The target is a helix-turn-helix domain containing protein.

Target sequence: MKTQTSQNERILRHLRTAGSITWVEASDSYGVRSLTRRIRDLRDLGHQIIAETKAHKVTGQRYVRYHLVESPAQRAAA

Starting nanobody binder, numbered sequentially along the chain: EVQLVESGGGLVQPGGSLRLSCAASGRTSGILIMGWFRQAPGQEREFVALILWSDGTTDYSDSAKGRFTISRDNAKNTVYLQMNSLKPEDTGVYFCAAKGRGITYWDYWGQGTQVTVSS

Co-folded model of the target and the binder:
Amino acid sequence: MKTQTSQNERILRHLRTAGSITWVEASDSYGVRSLTRRIRDLRDLGHQIIAETKAHKVTGQRYVRYHLVESPAQRAAA
Amino acid sequence: EVQLVESGGGLVQPGGSLRLSCAASGRTSGILIMGWFRQAPGQEREFVALILWSDGTTDYSDSAKGRFTISRDNAKNTVYLQMNSLKPEDTGVYFCAAKGRGITYWDYWGQGTQVTVSS
């Protein structure tokens, strides 16, 4: 429980700072092995997170980049 | 640097349909996501729908799901909101918005177009 909450907070902080994250970035930077579960947890908390399917420029391998989208109400409150 | 112009609003009866358009101009190459918001008098601006420019992935508010469809025409730098089965509670000013990469907030907004659903 505490470990998953800490991972959720690290992922959210990354999203707020960089705007997006991939599973490779989550794994390499934070040791997170299930980014999909962390994204689900954040969505359940009310964060709007949009999945973009991309292709690696060199290899052509497809991956997902998750983008955090801030609501106007959240920005107005800040 | 990016300008957004909405059109297509108007007065419709309950159960009717409208199609909103939002044309983007200027430095549009930086747009990642376009979307629609609405605001009823005395209410906060509410998310309606969005579409990713790169792959067409969409997301909808609960109130829009099943009734509204967002789509895009990349050649025209335009997004559309097809609104079906309109209800009086859909009344409000509808705003087009755009968001770039590396940020979380919507940094470009249109002027709004009025949608009124009333008999």

All complexes described here are models, and the binding outcomes are predicted from them rather than measured.

## Round 1: Leu32Pro

Leu32Pro is worth a look, because it is predicted to impair binding severely. In the starting design, our first template, Leu32 of CDR1 rests against His67 on a target strand. With proline, the binder cannot be placed reliably. Proline shortens the side chain and constrains the backbone, and either could disturb this contact.

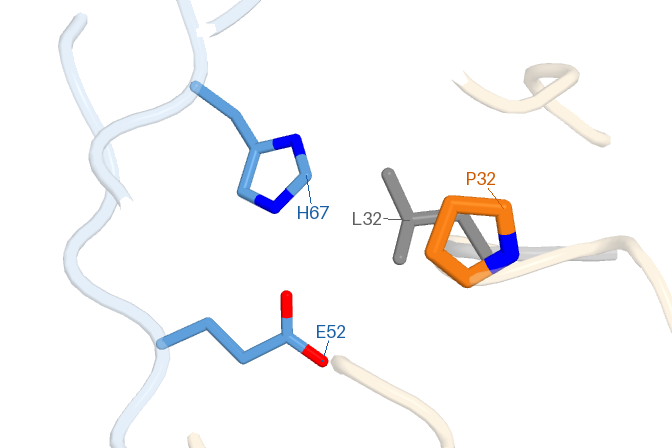
Leu32Pro near target Glu52 and His67, with the old side chain gray, the new one orange and target residues blue. Each close-up shows one of several predicted models, with close polar atoms joined by dashes; the text counts only contacts that most of the models share.

## Round 2: Trp106Ile

The Trp106Ile variant engages the target far less strongly than the template in the prediction. Trp106 in CDR3 lies against target Val69 and hydrogen-bonds to the backbone of target Glu70. The variant has no dependable binding geometry, plausibly because isoleucine offers neither the broad ring nor its NH donor.

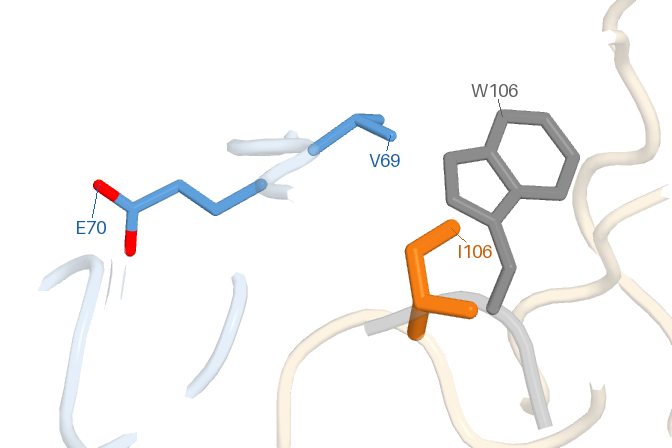
Trp106Ile with target Val69 and Glu70.

## Round 3: Thr104Arg

The binder bearing Thr104Arg is expected to stick to the target worse than the template. Thr104 in CDR3 nestles against target Leu68 and Glu70, hydrogen-bonding to Glu70 through both backbone and side chain. Arginine keeps the backbone bond and Glu70 packing, forms a salt bridge with Glu70, and touches target Arg16, bonding to its backbone. However, it loses Leu68, suggesting that a compact fit matters more here than added polar contacts.

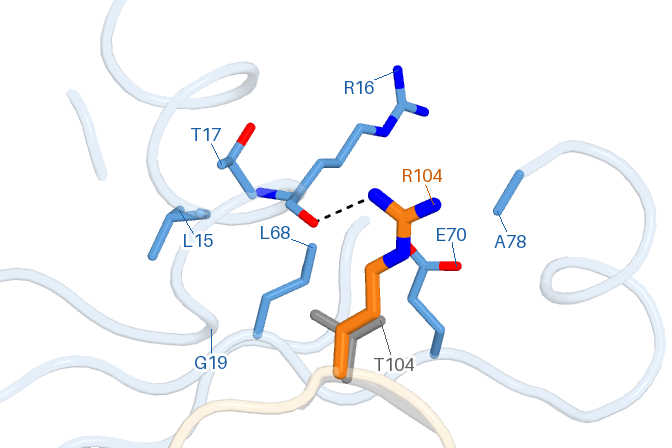
Thr104Arg among target residues including Arg16, Leu68 and Glu70.

## Round 4: Asp55Glu+Thr104Asn

Following Asp55Glu+Thr104Asn, the binder is predicted to bind much less tightly, and its placement becomes uncertain. Asp55 in CDR2 hydrogen-bonds to the backbone of target Thr53, a bond the longer glutamate may overshoot. Asparagine lacks the threonine methyl group that may help position 104 fit against target Leu68. Either substitution could be responsible.

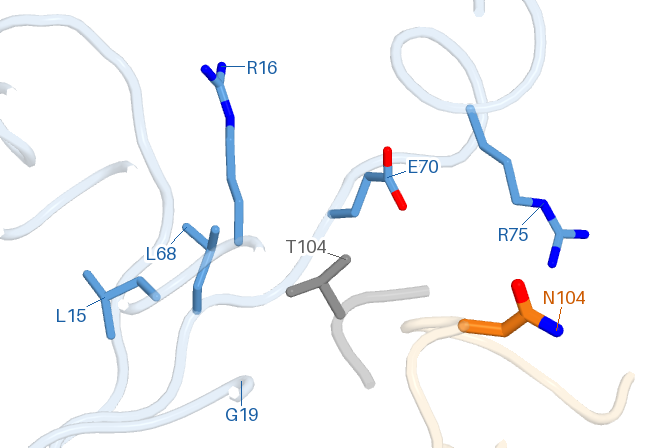
Thr104Asn, laid onto the template's pose, near target Leu68 and Glu70.

## Round 5: Gly100Ala+Ile103Arg

What is modeled here is Gly100Ala+Ile103Arg, and it appears to impair binding. Both positions are in CDR3. Residue 100 makes no lasting target contact before or after, while residue 103 goes from grazing target Gly19 and Leu68 to grazing only Gly19. Neighboring Thr104 loses its Leu68 packing and side-chain bond to Glu70, so the pair may act by shifting the loop.

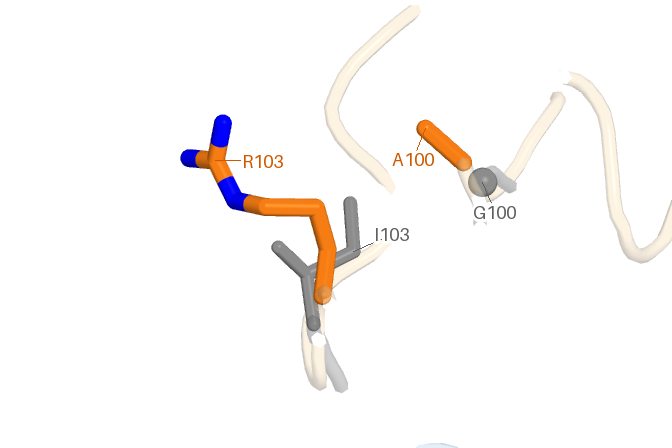
Gly100Ala+Ile103Arg, with no target residue close enough to draw.

## Round 6: Ile103Leu

Ile103Leu merits attention, because it sharply weakens predicted binding. No convincing complex emerges, although Ile103 only brushes target Gly19 and Leu68. Such light contacts do not explain the loss. Isoleucine's branching near the backbone may help shape CDR3.

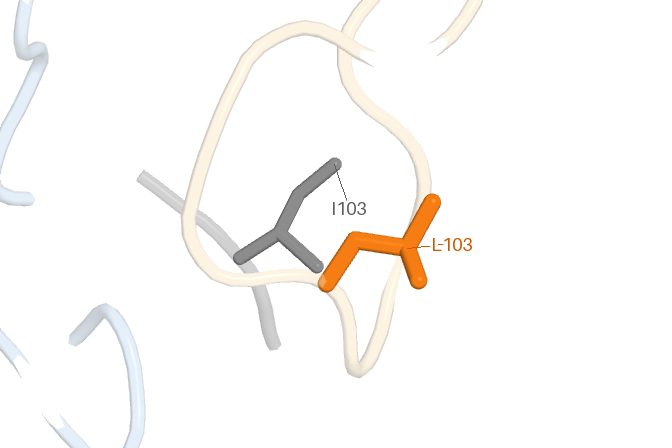
Ile103Leu, with no target residue near enough to show.

## Round 7: Gly102Pro+Ile103Ser

The Gly102Pro+Ile103Ser variant is computed to engage the target far less strongly than the template, with no settled orientation. Gly102 in CDR3 skims target Thr17, Ala18 and Gly19. Proline forbids many backbone angles open to glycine, and serine removes isoleucine's branched bulk, so either might distort the loop.

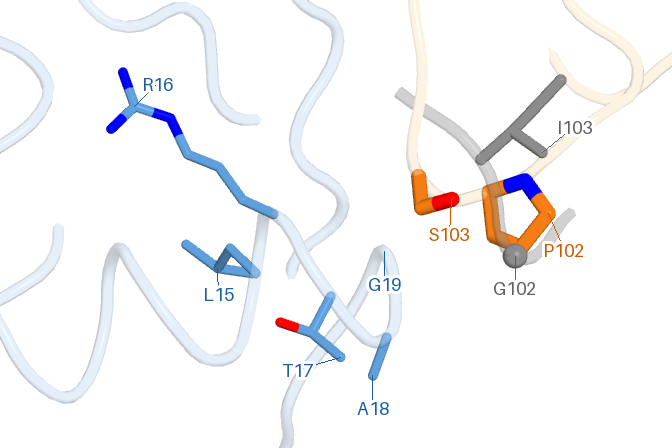
Gly102Pro+Ile103Ser beside target Leu15 through Gly19.

## Round 8: Leu32Pro+Ile103Arg

The binder bearing Leu32Pro+Ile103Arg sticks far worse than the template in the model and finds no reliable position. The substitutions replace the leucine against target His67 and the isoleucine near target Gly19 and Leu68. Leu32Pro alone has a similar effect, so the arginine's contribution is unclear, beyond offering no rescue.

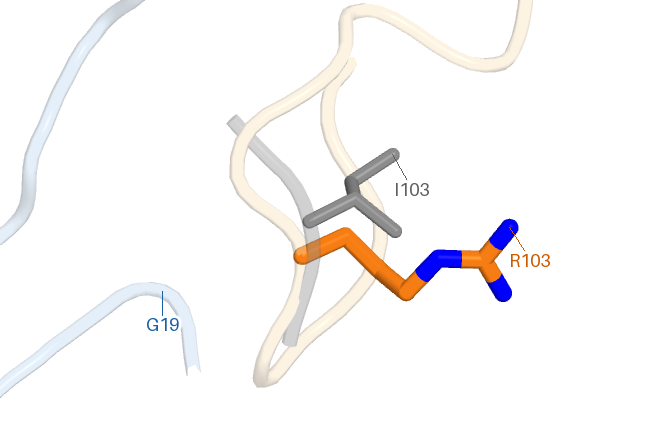
Ile103Arg with target Gly19.

## Round 9: Asp55Trp+Asp59Phe

Following Asp55Trp+Asp59Phe, expected binding is much looser, and the docking is unresolved. In the template's CDR2, Asp55 bonds to the target Thr53 backbone, while Asp59 hydrogen-bonds to target Gln48 and leans on target Ile50. The aromatic replacements remove both carboxylates and add bulk, probably a poor match for these polar partners, though their separate effects are unknown.

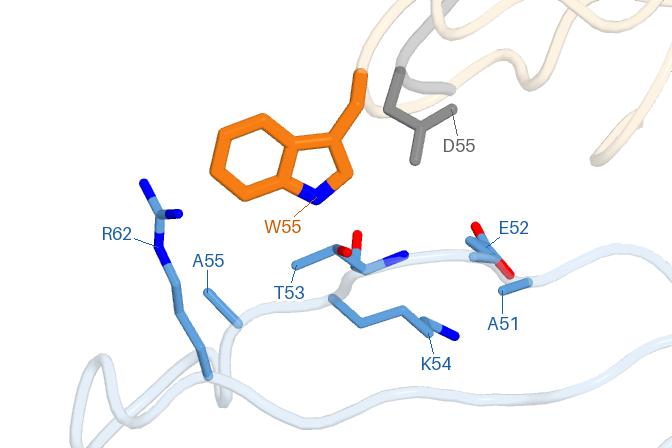
Asp55Trp near target residues including Glu52, Thr53 and Lys54.

## Round 10: Lys99Ile

This model carries Lys99Ile, which appears to enhance binding. Position 99 in CDR3 sits against target Val69 before and after, and binder Trp106 now also meets Pro72 on a target helix. A branched, uncharged side chain plausibly suits the nonpolar valine better than lysine does and may help seat Trp106. This variant becomes the template.

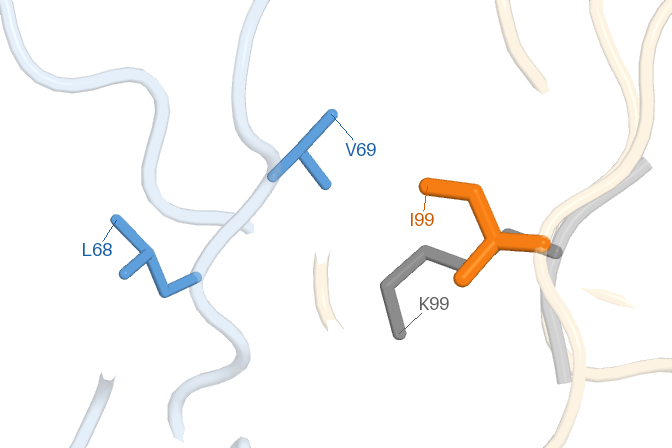
Lys99Ile with target Leu68 and Val69.

## Round 11: Thr57Ser

Thr57Ser is worth examining, because it leaves predicted binding about where it was. Thr57 in CDR2 lightly touches target Ile50 and Ala51, whereas serine reaches only Ala51. The missing methyl group seems to contribute little. The template keeps threonine.

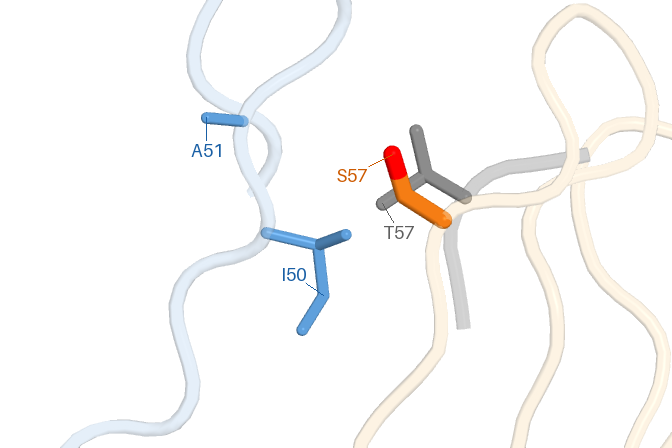
Thr57Ser beside target Ile50 and Ala51.

## Round 12: Leu52Arg+Gly102Arg

The Leu52Arg+Gly102Arg variant is predicted to engage the target far more weakly than the template. Leu52 in CDR2 lies against target Glu52, while Gly102 has no persistent contact in this template. Arginine might seem a natural partner for glutamate, yet no trustworthy complex forms. Crowding at position 52 or lost flexibility at 102 could account for this.

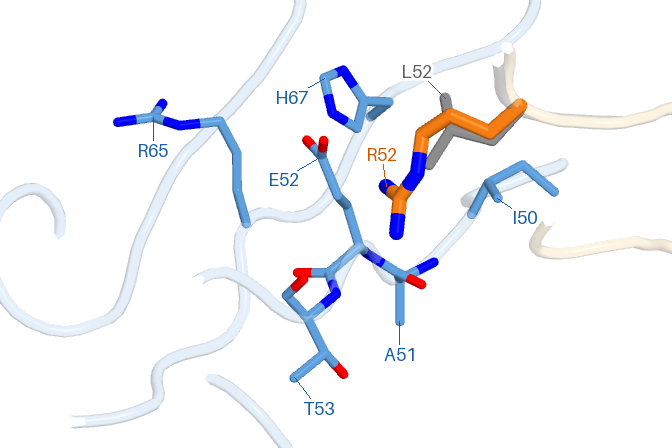
Leu52Arg, laid onto the template's pose, near target Ile50, Glu52 and His67.

## Round 13: Ile33Leu+Gly100Arg

The binder bearing Ile33Leu+Gly100Arg is modeled as sticking better than the template. Residue 33 in CDR1 just grazes target Val69 in both forms, and residue 100 still has no stable target contact. The new contact lies elsewhere, between binder Leu52 and target Ile50. The benefit may therefore come from loop positioning, and neither substitution can be credited alone. Both join Lys99Ile in the template.

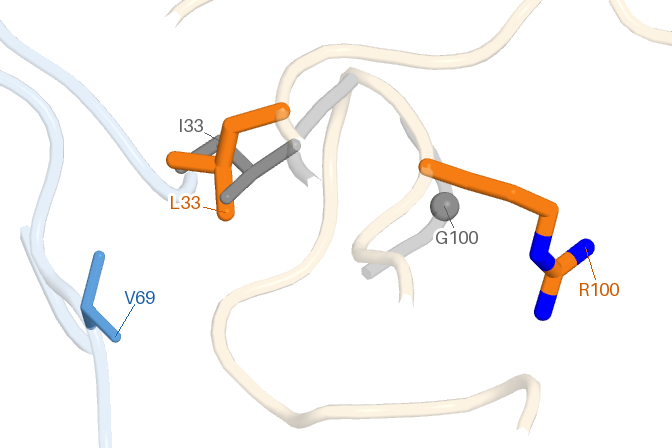
Ile33Leu+Gly100Arg with target Val69.

## Round 14: Gly30Ser

Following Gly30Ser, the binder is expected to bind about as tightly as the template. Neither residue at this CDR1 position holds a contact with the target, which probably explains why a small polar side chain is tolerated. Glycine stays in the template.

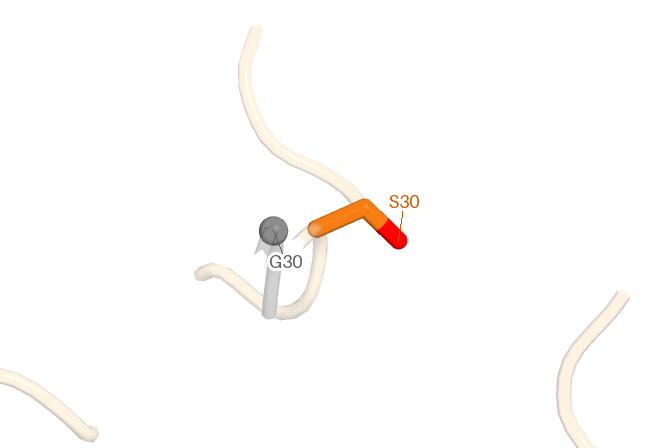
Gly30Ser, with no target residue within drawing range.

## Round 15: Leu52Trp

What is modeled next is Leu52Trp, and it appears to impair binding greatly. Binder Leu52 now fits against both Ile50 and Glu52 on the target strand. With tryptophan, the model cannot settle on an arrangement. Together with the earlier arginine variant, this suggests limited room for anything larger than leucine.

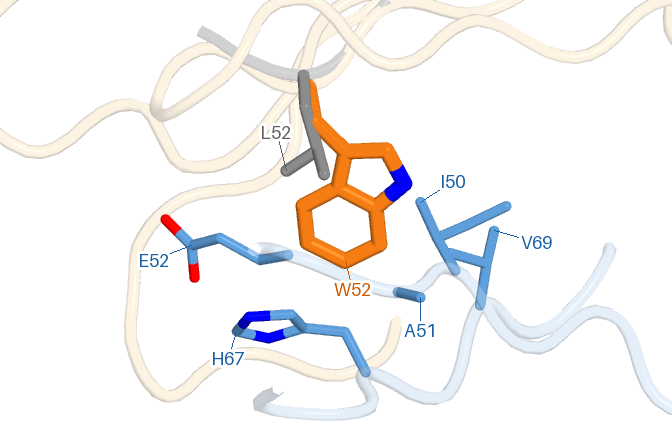
Leu52Trp, laid onto the template's pose, near target Ile50, Glu52 and Val69.

## Round 16: Leu32Asn+Ile99Tyr

Leu32Asn+Ile99Tyr deserves a look, because it is predicted to weaken binding drastically, leaving the binder's position in doubt. Asparagine puts a polar amide where leucine meets target His67, and tyrosine puts a large ring where isoleucine meets target Val69. Either could spoil the packing, and the template is unchanged.

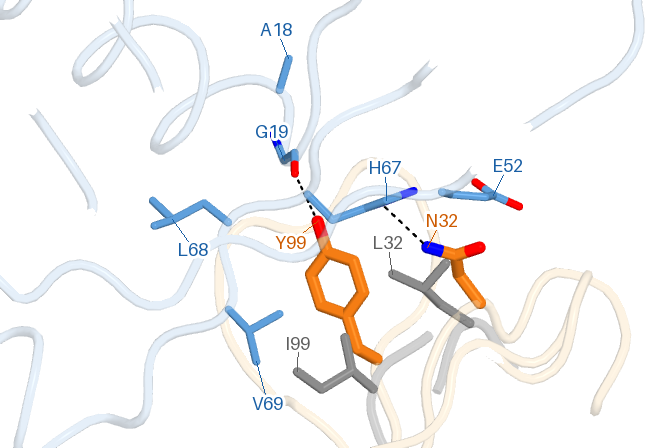
Leu32Asn+Ile99Tyr near target residues including His67 and Val69.

## The resulting design

The best design overall comes from round 13 and carries Ile33Leu+Lys99Ile+Gly100Arg. It is predicted to bind far better than the starting nanobody, with moderate confidence in the modeled interface.

Final sequence: EVQLVESGGGLVQPGGSLRLSCAASGRTSGILLMGWFRQAPGQEREFVALILWSDGTTDYSDSAKGRFTISRDNAKNTVYLQMNSLKPEDTGVYFCAAIRRGITYWDYWGQGTQVTVSS

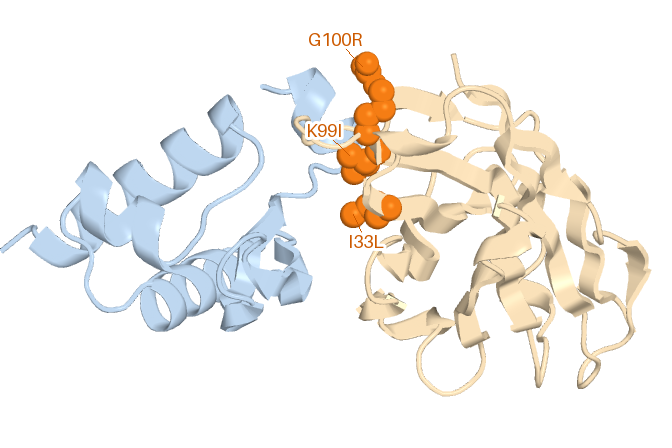
The whole final complex, with the target pale blue, the binder pale orange and side chains that differ from the start as orange spheres.

## What this target wants

The predictions favor a close fit of CDR3 along target Leu68 to Pro72: nonpolar Ile99 against Val69, compact Thr104 against Gly19, Leu68 and Glu70, and aromatic Trp106 across Val69 and Pro72. Both Thr104 and Trp106 also hydrogen-bond to Glu70. Binder Phe37 and Trp109 cover Pro72 and Tyr105 meets target Arg75, though these three positions are untested.

On the target's strands, the models favor medium-sized aliphatic side chains, with binder Leu32 on His67 and binder Leu50 and Leu52 on Ile50. Short polar residues surround them: binder Ser54 bonds to Glu52, Asp55 to the Thr53 backbone, and Asp59 to Gln48 in a nearby loop. Binder Arg101, also untested, forms a salt bridge with target Glu52 but sits near the like-charged Lys54.

The predictions also favor keeping Leu33 and Arg100 as a pair and retaining Ile103 despite its sparse contacts, while serine is tolerated at binder positions 30 and 57. They argue against proline at 32, extra bulk at 52, aromatics replacing both Asp55 and Asp59, isoleucine at 106, and trading the snug fit of Thr104 for a salt bridge.